User: My target is immunity protein 8 of a gammaproteobacterial polymorphic toxin system, and my binder is an antibody Fv.

Target: MYARVKNIMSPDLDYGSFPDDPENCCVLIEVEIGPSESKGAEVFSFEVVTPAVVKSLPAPSWLRGYLLLPEFSWAGIEEAVNNLVAQCTGSDWGEVSNKLSRTLGWEFEGYEPHAT

Starting design: VH: QVQLQESGPGLVKPSETLSLTCTVSGGSVLGRGAYSGWIRQPPGKGLEWIGSIRLGGLTSYNPSLKSRVTISVDTSKNQFSLKMNSMTAADTAVYYCARTPDPSESPRYYRFRHGFDYWGQGTLVTVSS VL: QSALTQPPSVSGAPGQRVAISCTGSSALIGSRSYVHWYQQLPRTAPKLLIYGNSYRASGVPDRFSGSQSGTSASLVITGLQPEDEADYFCQSYDSSSQRVVFGTGTKVTVL

This is the structural model for those sequences.
């Protein structure tokens, strides 16, 4: 099974626009990713950070959920996400989404299915 | 558990500068994914966002106030501060500091984006000669 | 000039359902917006009630629910109780001007 990026957006700024300082920013990105052969998708998230922001993190810090770019760019974000998704294949969506969630925040992370 | 406490003067003269400090405990003032902000409420009126600060010292301000507001952080004291110049009677309000939750507290922290889960008690600032 | 408009007041008897609307431009409330709701008891700080349109904050009873459709968000209180008498504010973020916007506020009265 292959996955596709269905949509990329940010709750912080409009798609195609830029933060005030593209070289010094931290921007939350949301991506809709689902099976290539269906219209369904689930939401995954990460923060784009620039080097100056990483230096301000409390140390030590684990960095899951960050995408480090030297400068904010929608094209760079799209390329990075598409490359990650292309590497996350599996026998079903459950396997693919588990692989994606090793790098990205997943909207169902910590969800336990129950009888209802 | 994150807790916030405002400190500063309750009385400011017209044209002078307000200086308030918020002390954060139980979490880092500049946490991953966290926003620390100032919100005010004139007596009997609604809430007005003044501005926020986050990771990297990145600030954002209410455009109507931006020309006279500065928000800063002192990570060594785990505090963030508000300075507002040229105070007038219209600036009389309760001033709150507030903060988003830390990402480690919720797997869905991104859905809190630009929201405020933790609030200080608020401090009344009166502008009077 | 971003604004989130709420009715100034709503009322209901104990056990009844009340709903509070929050309306704004498509820049404030749309298909990708996150609307938050706060409860403010007299002379206290606001308390987060609903986040991300429909998720309840920790400790919030399930009689409180939020939703968003079009350029409108709604907070619904079912089984209204006397302690629900408070001011309620919606809040969103305008990603085009990068500002936080609070709603005008609604006083809920329990009859």
């Amino acid at each position: 099974m292959y996955a596709r990026v269905k949509n990329i957006m940010s709750p912080d700024l409009d798609y195609g626009s830029f933060p005030d300082d593209p070289e010094n920013c931290c921007v939350l990105i949301e991506v809709e990713i689902g099976p290539s052969e269906s219209k369904g998708a689930e939401v995954f998230s990460f923060e784009v950070v620039t080097p100056a922001v990483v230096k301000s993190l409390p140390a030590p810090s684990w960095l899951r959920g960050y995408l480090l770019l030297p400068e904010f760019s929608w094209a760079g974000i799209e390329e990075a996400v598409n490359n990650l998704v292309a590497q996350c294949t599996g026998s079903d969506w459950g396997e693919v989404s588990n692989k994606l969630s090793r790098t990205l925040g997943w909207e169902f992370e910590g969800y336990e299915p129950h009888a209802t | 558990q994150v807790q916030l406490q405002e400190s500063g003067p309750g009385l400011v003269k017209p044209s002078e500068t307000l200086s308030l400090t918020c002390t954060v405990s139980g979490g880092s003032v500049l946490g991953r994914g966290a926003y620390s902000g100032w919100i005010r409420q004139p007596p009997g009126k609604g809430l007005e966002w003044i501005g926020s600060i986050r990771l990297g010292g990145l600030t954002s301000y209410n455009p109507s106030l931006k020309s006279r507001v500065t928000i800063s952080v002192d990570t060594s004291k785990n505090q963030f501060s508000l300075k507002m110049n040229s105070m007038t009677a219209a600036d009389t309000a309760v001033y709150y500091c507030a903060r988003t939750p830390d990402p480690s507290e919720s797997p869905r922290y991104y859905r809190f984006r630009h929201g405020f889960d933790y609030w200080g008690q608020g401090t009344l600032v009166t502008v009077s000669s | 000039q971003s604004a989130l408009t709420q009715p100034p007041s709503v009322s209901g008897a104990p056990g009844q359902r009340v709903a509070i609307s929050c309306t704004g431009s498509s820049a404030l409330i749309g298909s990708r917006s996150y609307v938050h709701w706060y409860q403010q008891l007299p002379r206290t700080a606001p308390k987060l009630l609903i986040y991300g349109n429909s998720y309840r904050a920790s400790g919030v009873p399930d009689r409180f629910s939020g939703s968003q459709s079009g350029t409108s968000a709604s907070l619904v209180i079912t089984g209204l109780q006397p302690e629900d008498e408070a001011d309620y504010f919606c809040q969103s973020y305008d990603s085009s001007s990068q500002r936080v916007v609070f709603g005008t506020g609604t006083k809920v009265t329990v009859l």

How does it sit?

Model: Every structure and binding effect described here is predicted, not measured. H: and L: mark the antibody's heavy and light chains, target residues have no prefix, and numbering is sequential along each chain.

The antibody covers an acidic surface. H:Arg54, H:Arg113, H:His114 and L:Tyr93 converge on Asp12, in a target loop. L:Arg32 and L:Tyr34 reach the strand residues Glu32 and Glu30, while H:Leu55 and H:Leu58 lie against Val53, Leu57 and the stretch from Asn24 to Cys26. This design is our first baseline.

User: In CDR-L3, L:Tyr93 rests on Asp12, while L:Ser95 touches Leu13 and hydrogen-bonds to Asp14. Imagine a mutant with L:Tyr93 to Asn and L:Ser95 to His. How would its affinity compare?

Model: Its predicted affinity is far lower. No reliable binding pose emerges, so the new contacts are unknown, and this pair cannot tell us which mutation is responsible.

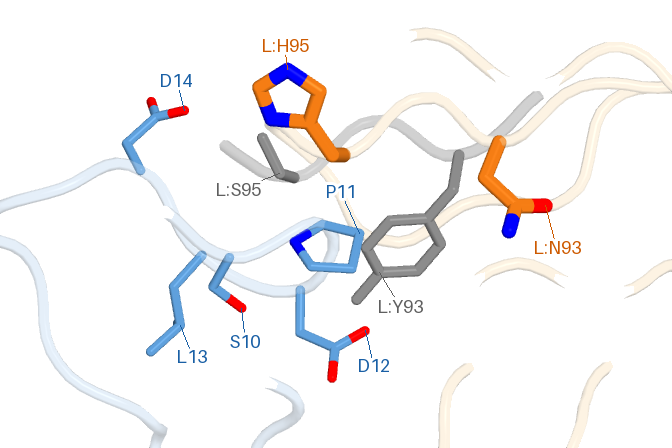
L:Tyr93 to Asn and L:Ser95 to His beside Ser10 through Asp14, with old side chains gray, new ones orange and target residues blue. These views use one predicted model apiece and draw its polar contacts as dashes; the text counts only contacts that most of the models share.

User: Weaker or stronger: L:Ser95 to Met alone, replacing the hydroxyl that meets Asp14?

Model: Much weaker, as modelled. The antibody shifts, the methionine lies against Met9 and Pro11, and CDR-H2 loses contacts with Asn24, Cys25 and Ser56 despite gaining others. A long, nonpolar side chain probably cannot fit where serine does.

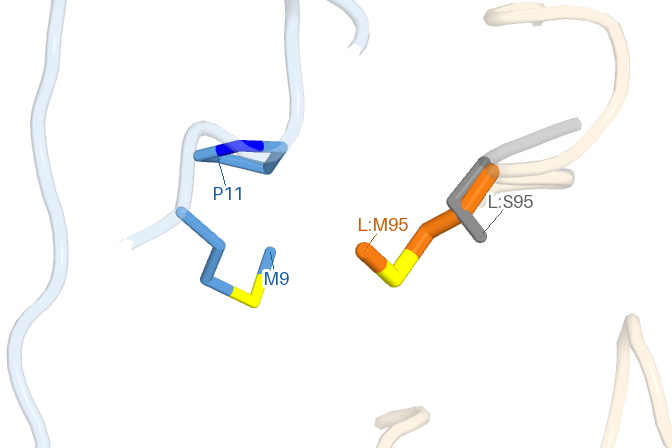
L:Ser95 to Met near Met9 and Pro11, with the old binder laid onto the new pose.

User: Does L:Tyr93 to Arg, replacing the ring against Asp12, lose or gain affinity?

Model: It is predicted to lose a great deal, and its placement is uncertain. A positive charge near aspartate sounds attractive, but the ring's shape may matter more.

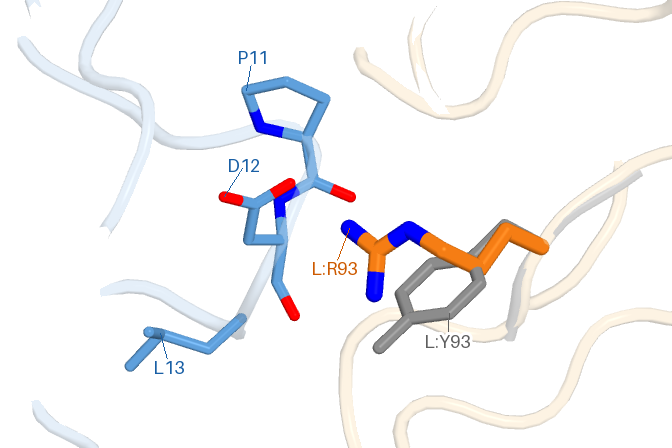
L:Tyr93 to Arg, laid onto the earlier pose beside Pro11, Asp12 and Leu13.

User: In CDR-H3, H:Arg113 forms salt bridges with Asp12 and Glu47 and touches Pro11 and Leu28. Should I worry about H:Arg113 to Val?

Model: Yes, binding is predicted to worsen. Valine still touches Pro11 and Leu28 but cannot form either salt bridge, which likely explains the loss. The bridge from L:Arg32 to Glu32 also disappears.

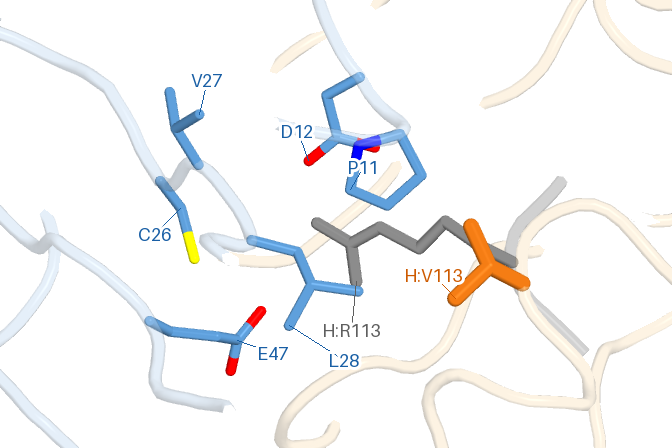
H:Arg113 to Val among Pro11, Asp12, Leu28 and Glu47.

User: Should H:Arg113 to Leu, at that same bridging position, count as a gain-of-binding mutation?

Model: No, predicted binding falls sharply. Leucine keeps only the Pro11 contact, and the light chain loses its Glu32 bridge and its packing against Glu30. Both hydrophobic replacements suggest that this acidic spot needs a positive charge.

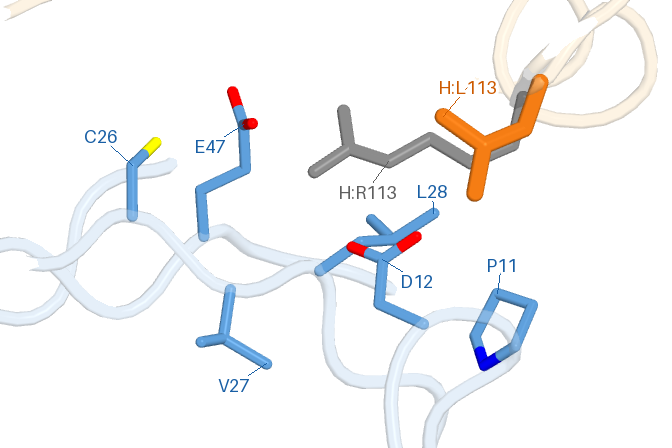
H:Arg113 to Leu among Pro11, Asp12, Leu28 and Glu47.

User: In CDR-H2, H:Arg54 forms a salt bridge with Asp12 and hydrogen-bonds to the Cys26 backbone. How would a version differing only by H:Arg54 to Gln compare?

Model: It has higher predicted affinity and becomes the baseline. Glutamine only grazes Cys26, but H:Arg32 gains a salt bridge to Glu47 and contacts with Gly65. With H:Arg113 already at Asp12, a second arginine may crowd the site.

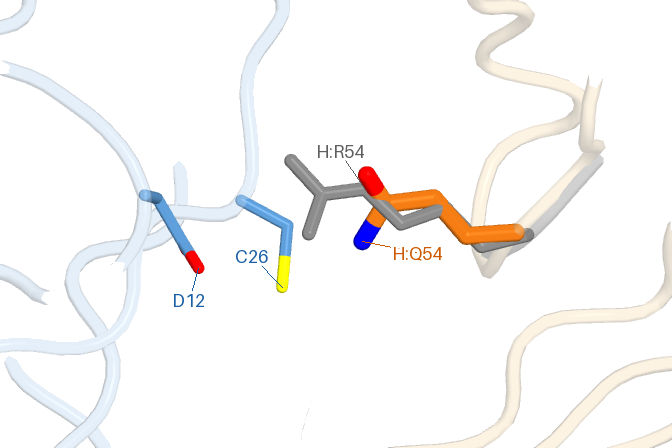
H:Arg54 to Gln near Asp12 and Cys26.

User: L:Gln98, in CDR-L3, just brushes Asp12, Leu13, Phe18 and Asp20. Weaker or stronger with L:Gln98 to Ser?

Model: Neither, by prediction, so glutamine stays. Serine makes no lasting contact, and H:Arg32 loses its new links to Glu47 and Gly65, suggesting that none of these interactions contributes much.

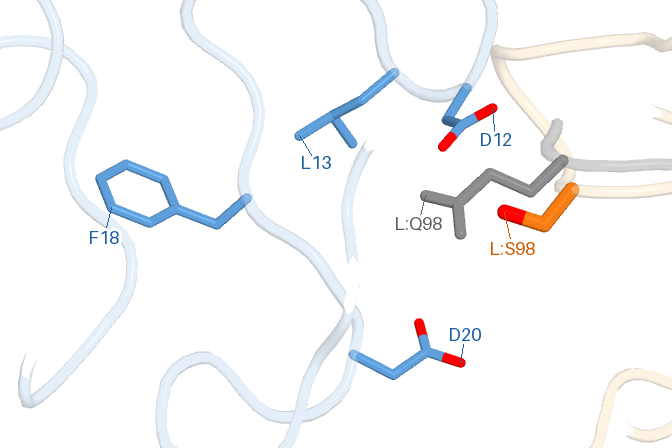
L:Gln98 to Ser near Asp12, Leu13, Phe18 and Asp20.

User: H:Gly57, in CDR-H2, has no consistent contact with the target. Does H:Gly57 to Pro lose or gain affinity?

Model: It gains predicted affinity and joins H:Gln54 in the baseline. Proline makes no stable contact either. H:Arg32 trades Glu47 and Gly65 for hydrogen bonds to Tyr66 and the Trp62 backbone, and H:Pro107 meets Gly105. Proline restricts the backbone, so it may hold the loop in a shape suited to binding.

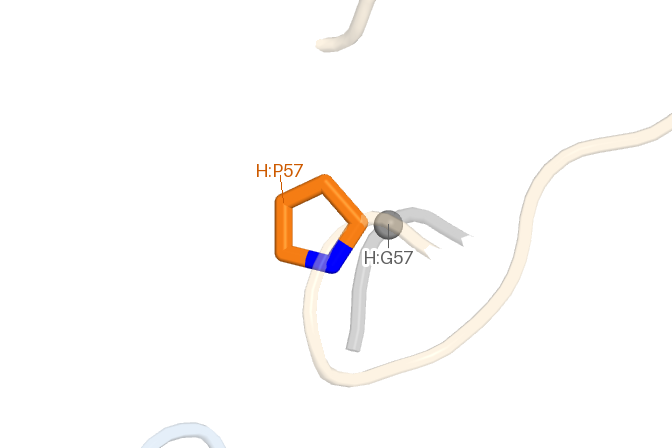
H:Gly57 to Pro, with no target residue close enough to be drawn.

User: L:Ser31, in CDR-L1, also lacks a regular partner on the target. Is L:Ser31 to Ala cause for worry?

Model: No, it seems to leave computed binding alone, and the baseline stands. Alanine only skims Met9, so the hydroxyl probably matters little.

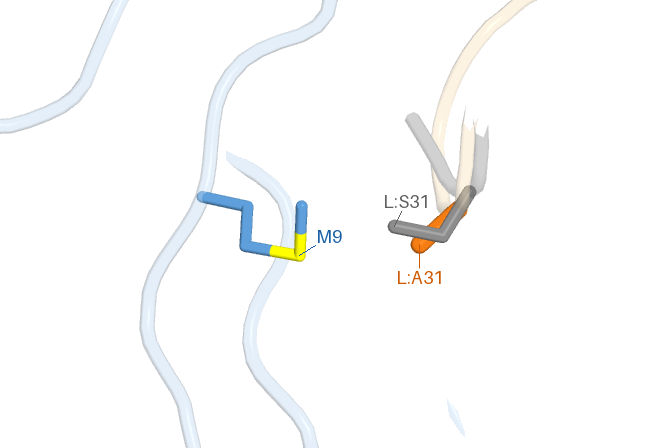
L:Ser31 to Ala near Met9.

User: H:Leu58 lies against Asn24, Cys25, Cys26 and Val53, while H:Phe112 in CDR-H3 has no settled target contact. Is H:Leu58 to Ile with H:Phe112 to Pro a gain-of-binding mutant?

Model: No, it is predicted to be neutral and is not kept. Isoleucine retains all but Val53, and proline finds no partner. Hydrogen bonds from H:Arg32 to Tyr66 and from L:Gln98 to the Phe18 backbone vanish, apparently at little net cost.

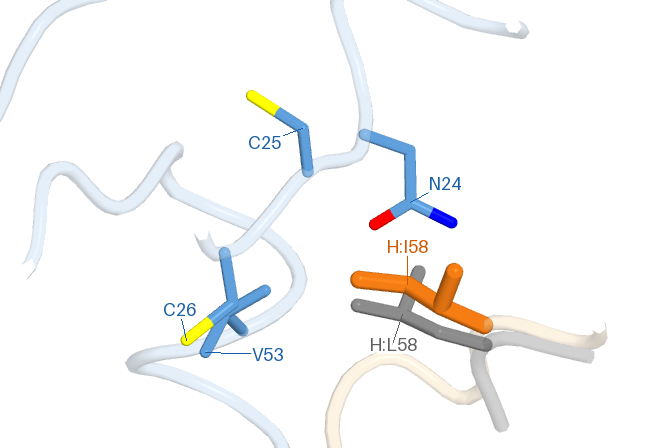
H:Leu58 to Ile against Asn24, Cys25, Cys26 and Val53.

User: H:His114, in CDR-H3, hydrogen-bonds to Asp12. Imagine changing only H:His114 to Tyr. How would affinity compare?

Model: It is expected to be lower than the baseline's. Tyrosine still hydrogen-bonds to Asp12 and also presses against it, while L:Gln98 loses its bond to Phe18. The larger ring may fit this busy site less well.

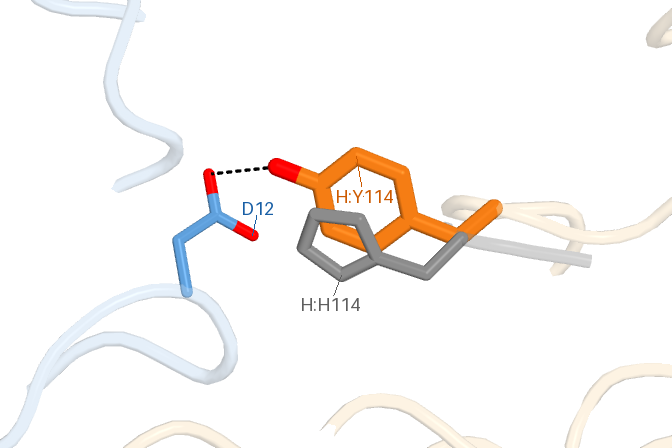
H:His114 to Tyr beside Asp12.

User: L:Ser96, in CDR-L3, scarcely reaches Asp14. Weaker or stronger with L:Ser96 to Tyr?

Model: Weaker, in the prediction. Tyrosine now lies against Asp14, possibly shielding the carboxylate from water without supplying a hydrogen bond in return.

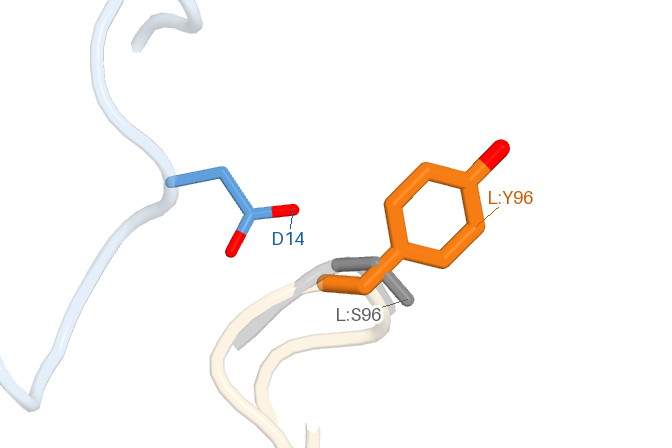
L:Ser96 to Tyr beside Asp14.

User: Back at the patch of Asn24 to Cys26 and Val53, does H:Leu58 to Ile alone lose or gain affinity?

Model: Neither is predicted, so the baseline keeps leucine. Isoleucine covers the same four residues, as suits a similar side chain. H:Leu55 gains contact with Ser56, H:Pro57 a backbone hydrogen bond to Asn24, and H:Lys66 a salt bridge to Asp20, while H:Arg32 loses its bond to Tyr66.

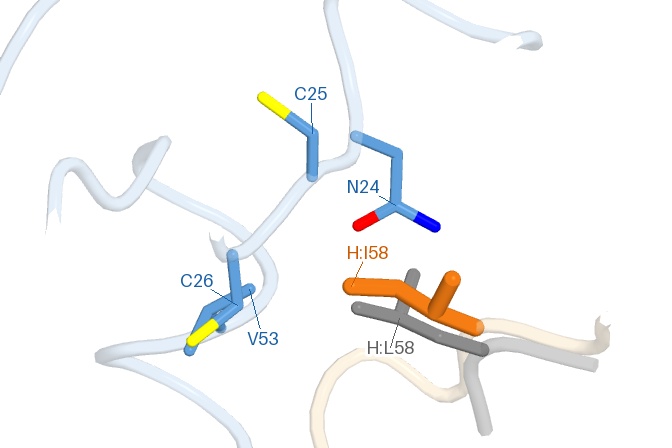
H:Leu58 to Ile beside Asn24, Cys25, Cys26 and Val53.

User: H:Tyr35, in CDR-H1, makes no persistent target contact. Should I worry about combining H:Tyr35 to His with H:Leu58 to Ile on that same patch?

Model: No, the pair is predicted to enhance binding, and both enter the baseline. Histidine has no lasting contact either, and isoleucine keeps its four partners. Since isoleucine alone is neutral, histidine appears to make the difference, by itself or in combination. The contacts don't explain why.

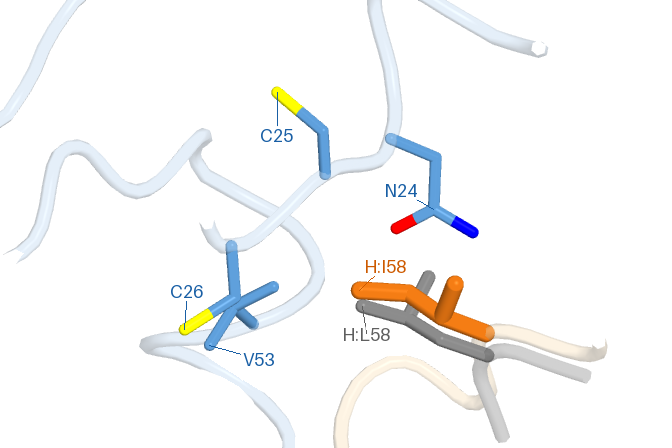
H:Leu58 to Ile with Asn24, Cys25, Cys26 and Val53.

User: The H:Pro57 backbone now hydrogen-bonds to Asn24. Should reverting H:Pro57 to Gly be considered a gain-of-binding mutation?

Model: No, modelled binding drops, so proline stays. Glycine loses that bond, although H:Gly56 picks one up, and H:Ile58 slips off Cys26. This again fits the idea that a stiffer loop helps.

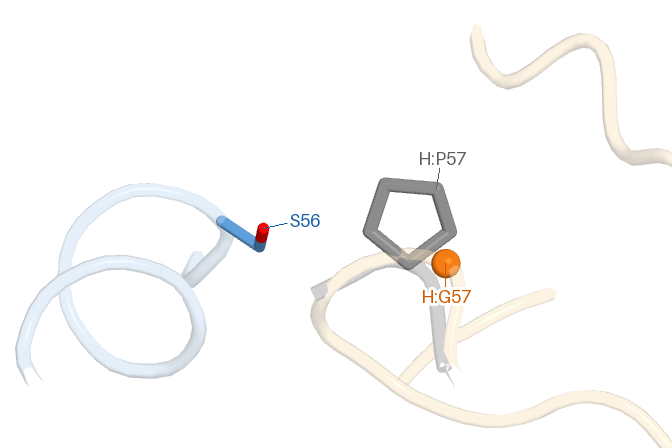
H:Pro57 to Gly near the target's Ser56.

User: Which design is best overall, and what does this target want?

Model: The best carries H:Tyr35 to His, H:Arg54 to Gln, H:Gly57 to Pro and H:Leu58 to Ile. It is predicted to bind far better than the start, with a confidently modelled interface.

Final design: VH: QVQLQESGPGLVKPSETLSLTCTVSGGSVLGRGAHSGWIRQPPGKGLEWIGSIQLGPITSYNPSLKSRVTISVDTSKNQFSLKMNSMTAADTAVYYCARTPDPSESPRYYRFRHGFDYWGQGTLVTVSS VL: QSALTQPPSVSGAPGQRVAISCTGSSALIGSRSYVHWYQQLPRTAPKLLIYGNSYRASGVPDRFSGSQSGTSASLVITGLQPEDEADYFCQSYDSSSQRVVFGTGTKVTVL

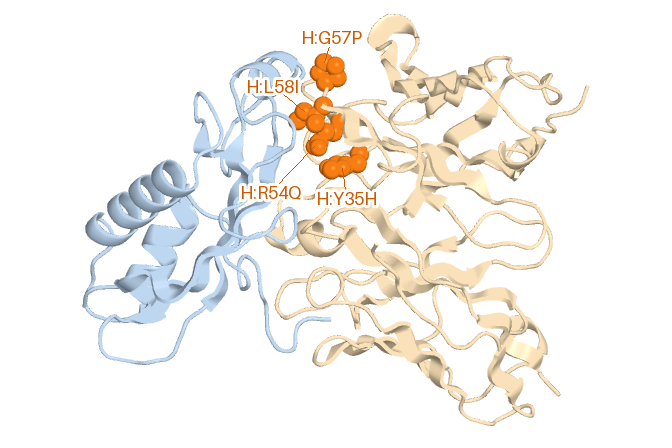
The whole final complex, with the target pale blue, the binder pale orange and side chains that differ from the start as orange spheres.

The predictions favor preserving the grip on the loop from Pro11 to Asp14: a positive H:Arg113 between Asp12 and Glu47, a compact hydrogen-bonding H:His114, an aromatic L:Tyr93 and a small, polar L:Ser95. In CDR-H2, they favor neutral H:Gln54, rigid H:Pro57 and a branched hydrophobic residue at H:58, with His rather than Tyr at H:35 when paired with H:Ile58. They disfavor hydrophobic replacements for H:Arg113, bulkier residues at H:114, L:95 or L:96, and arginine at H:54 or L:93, despite the target's acidity.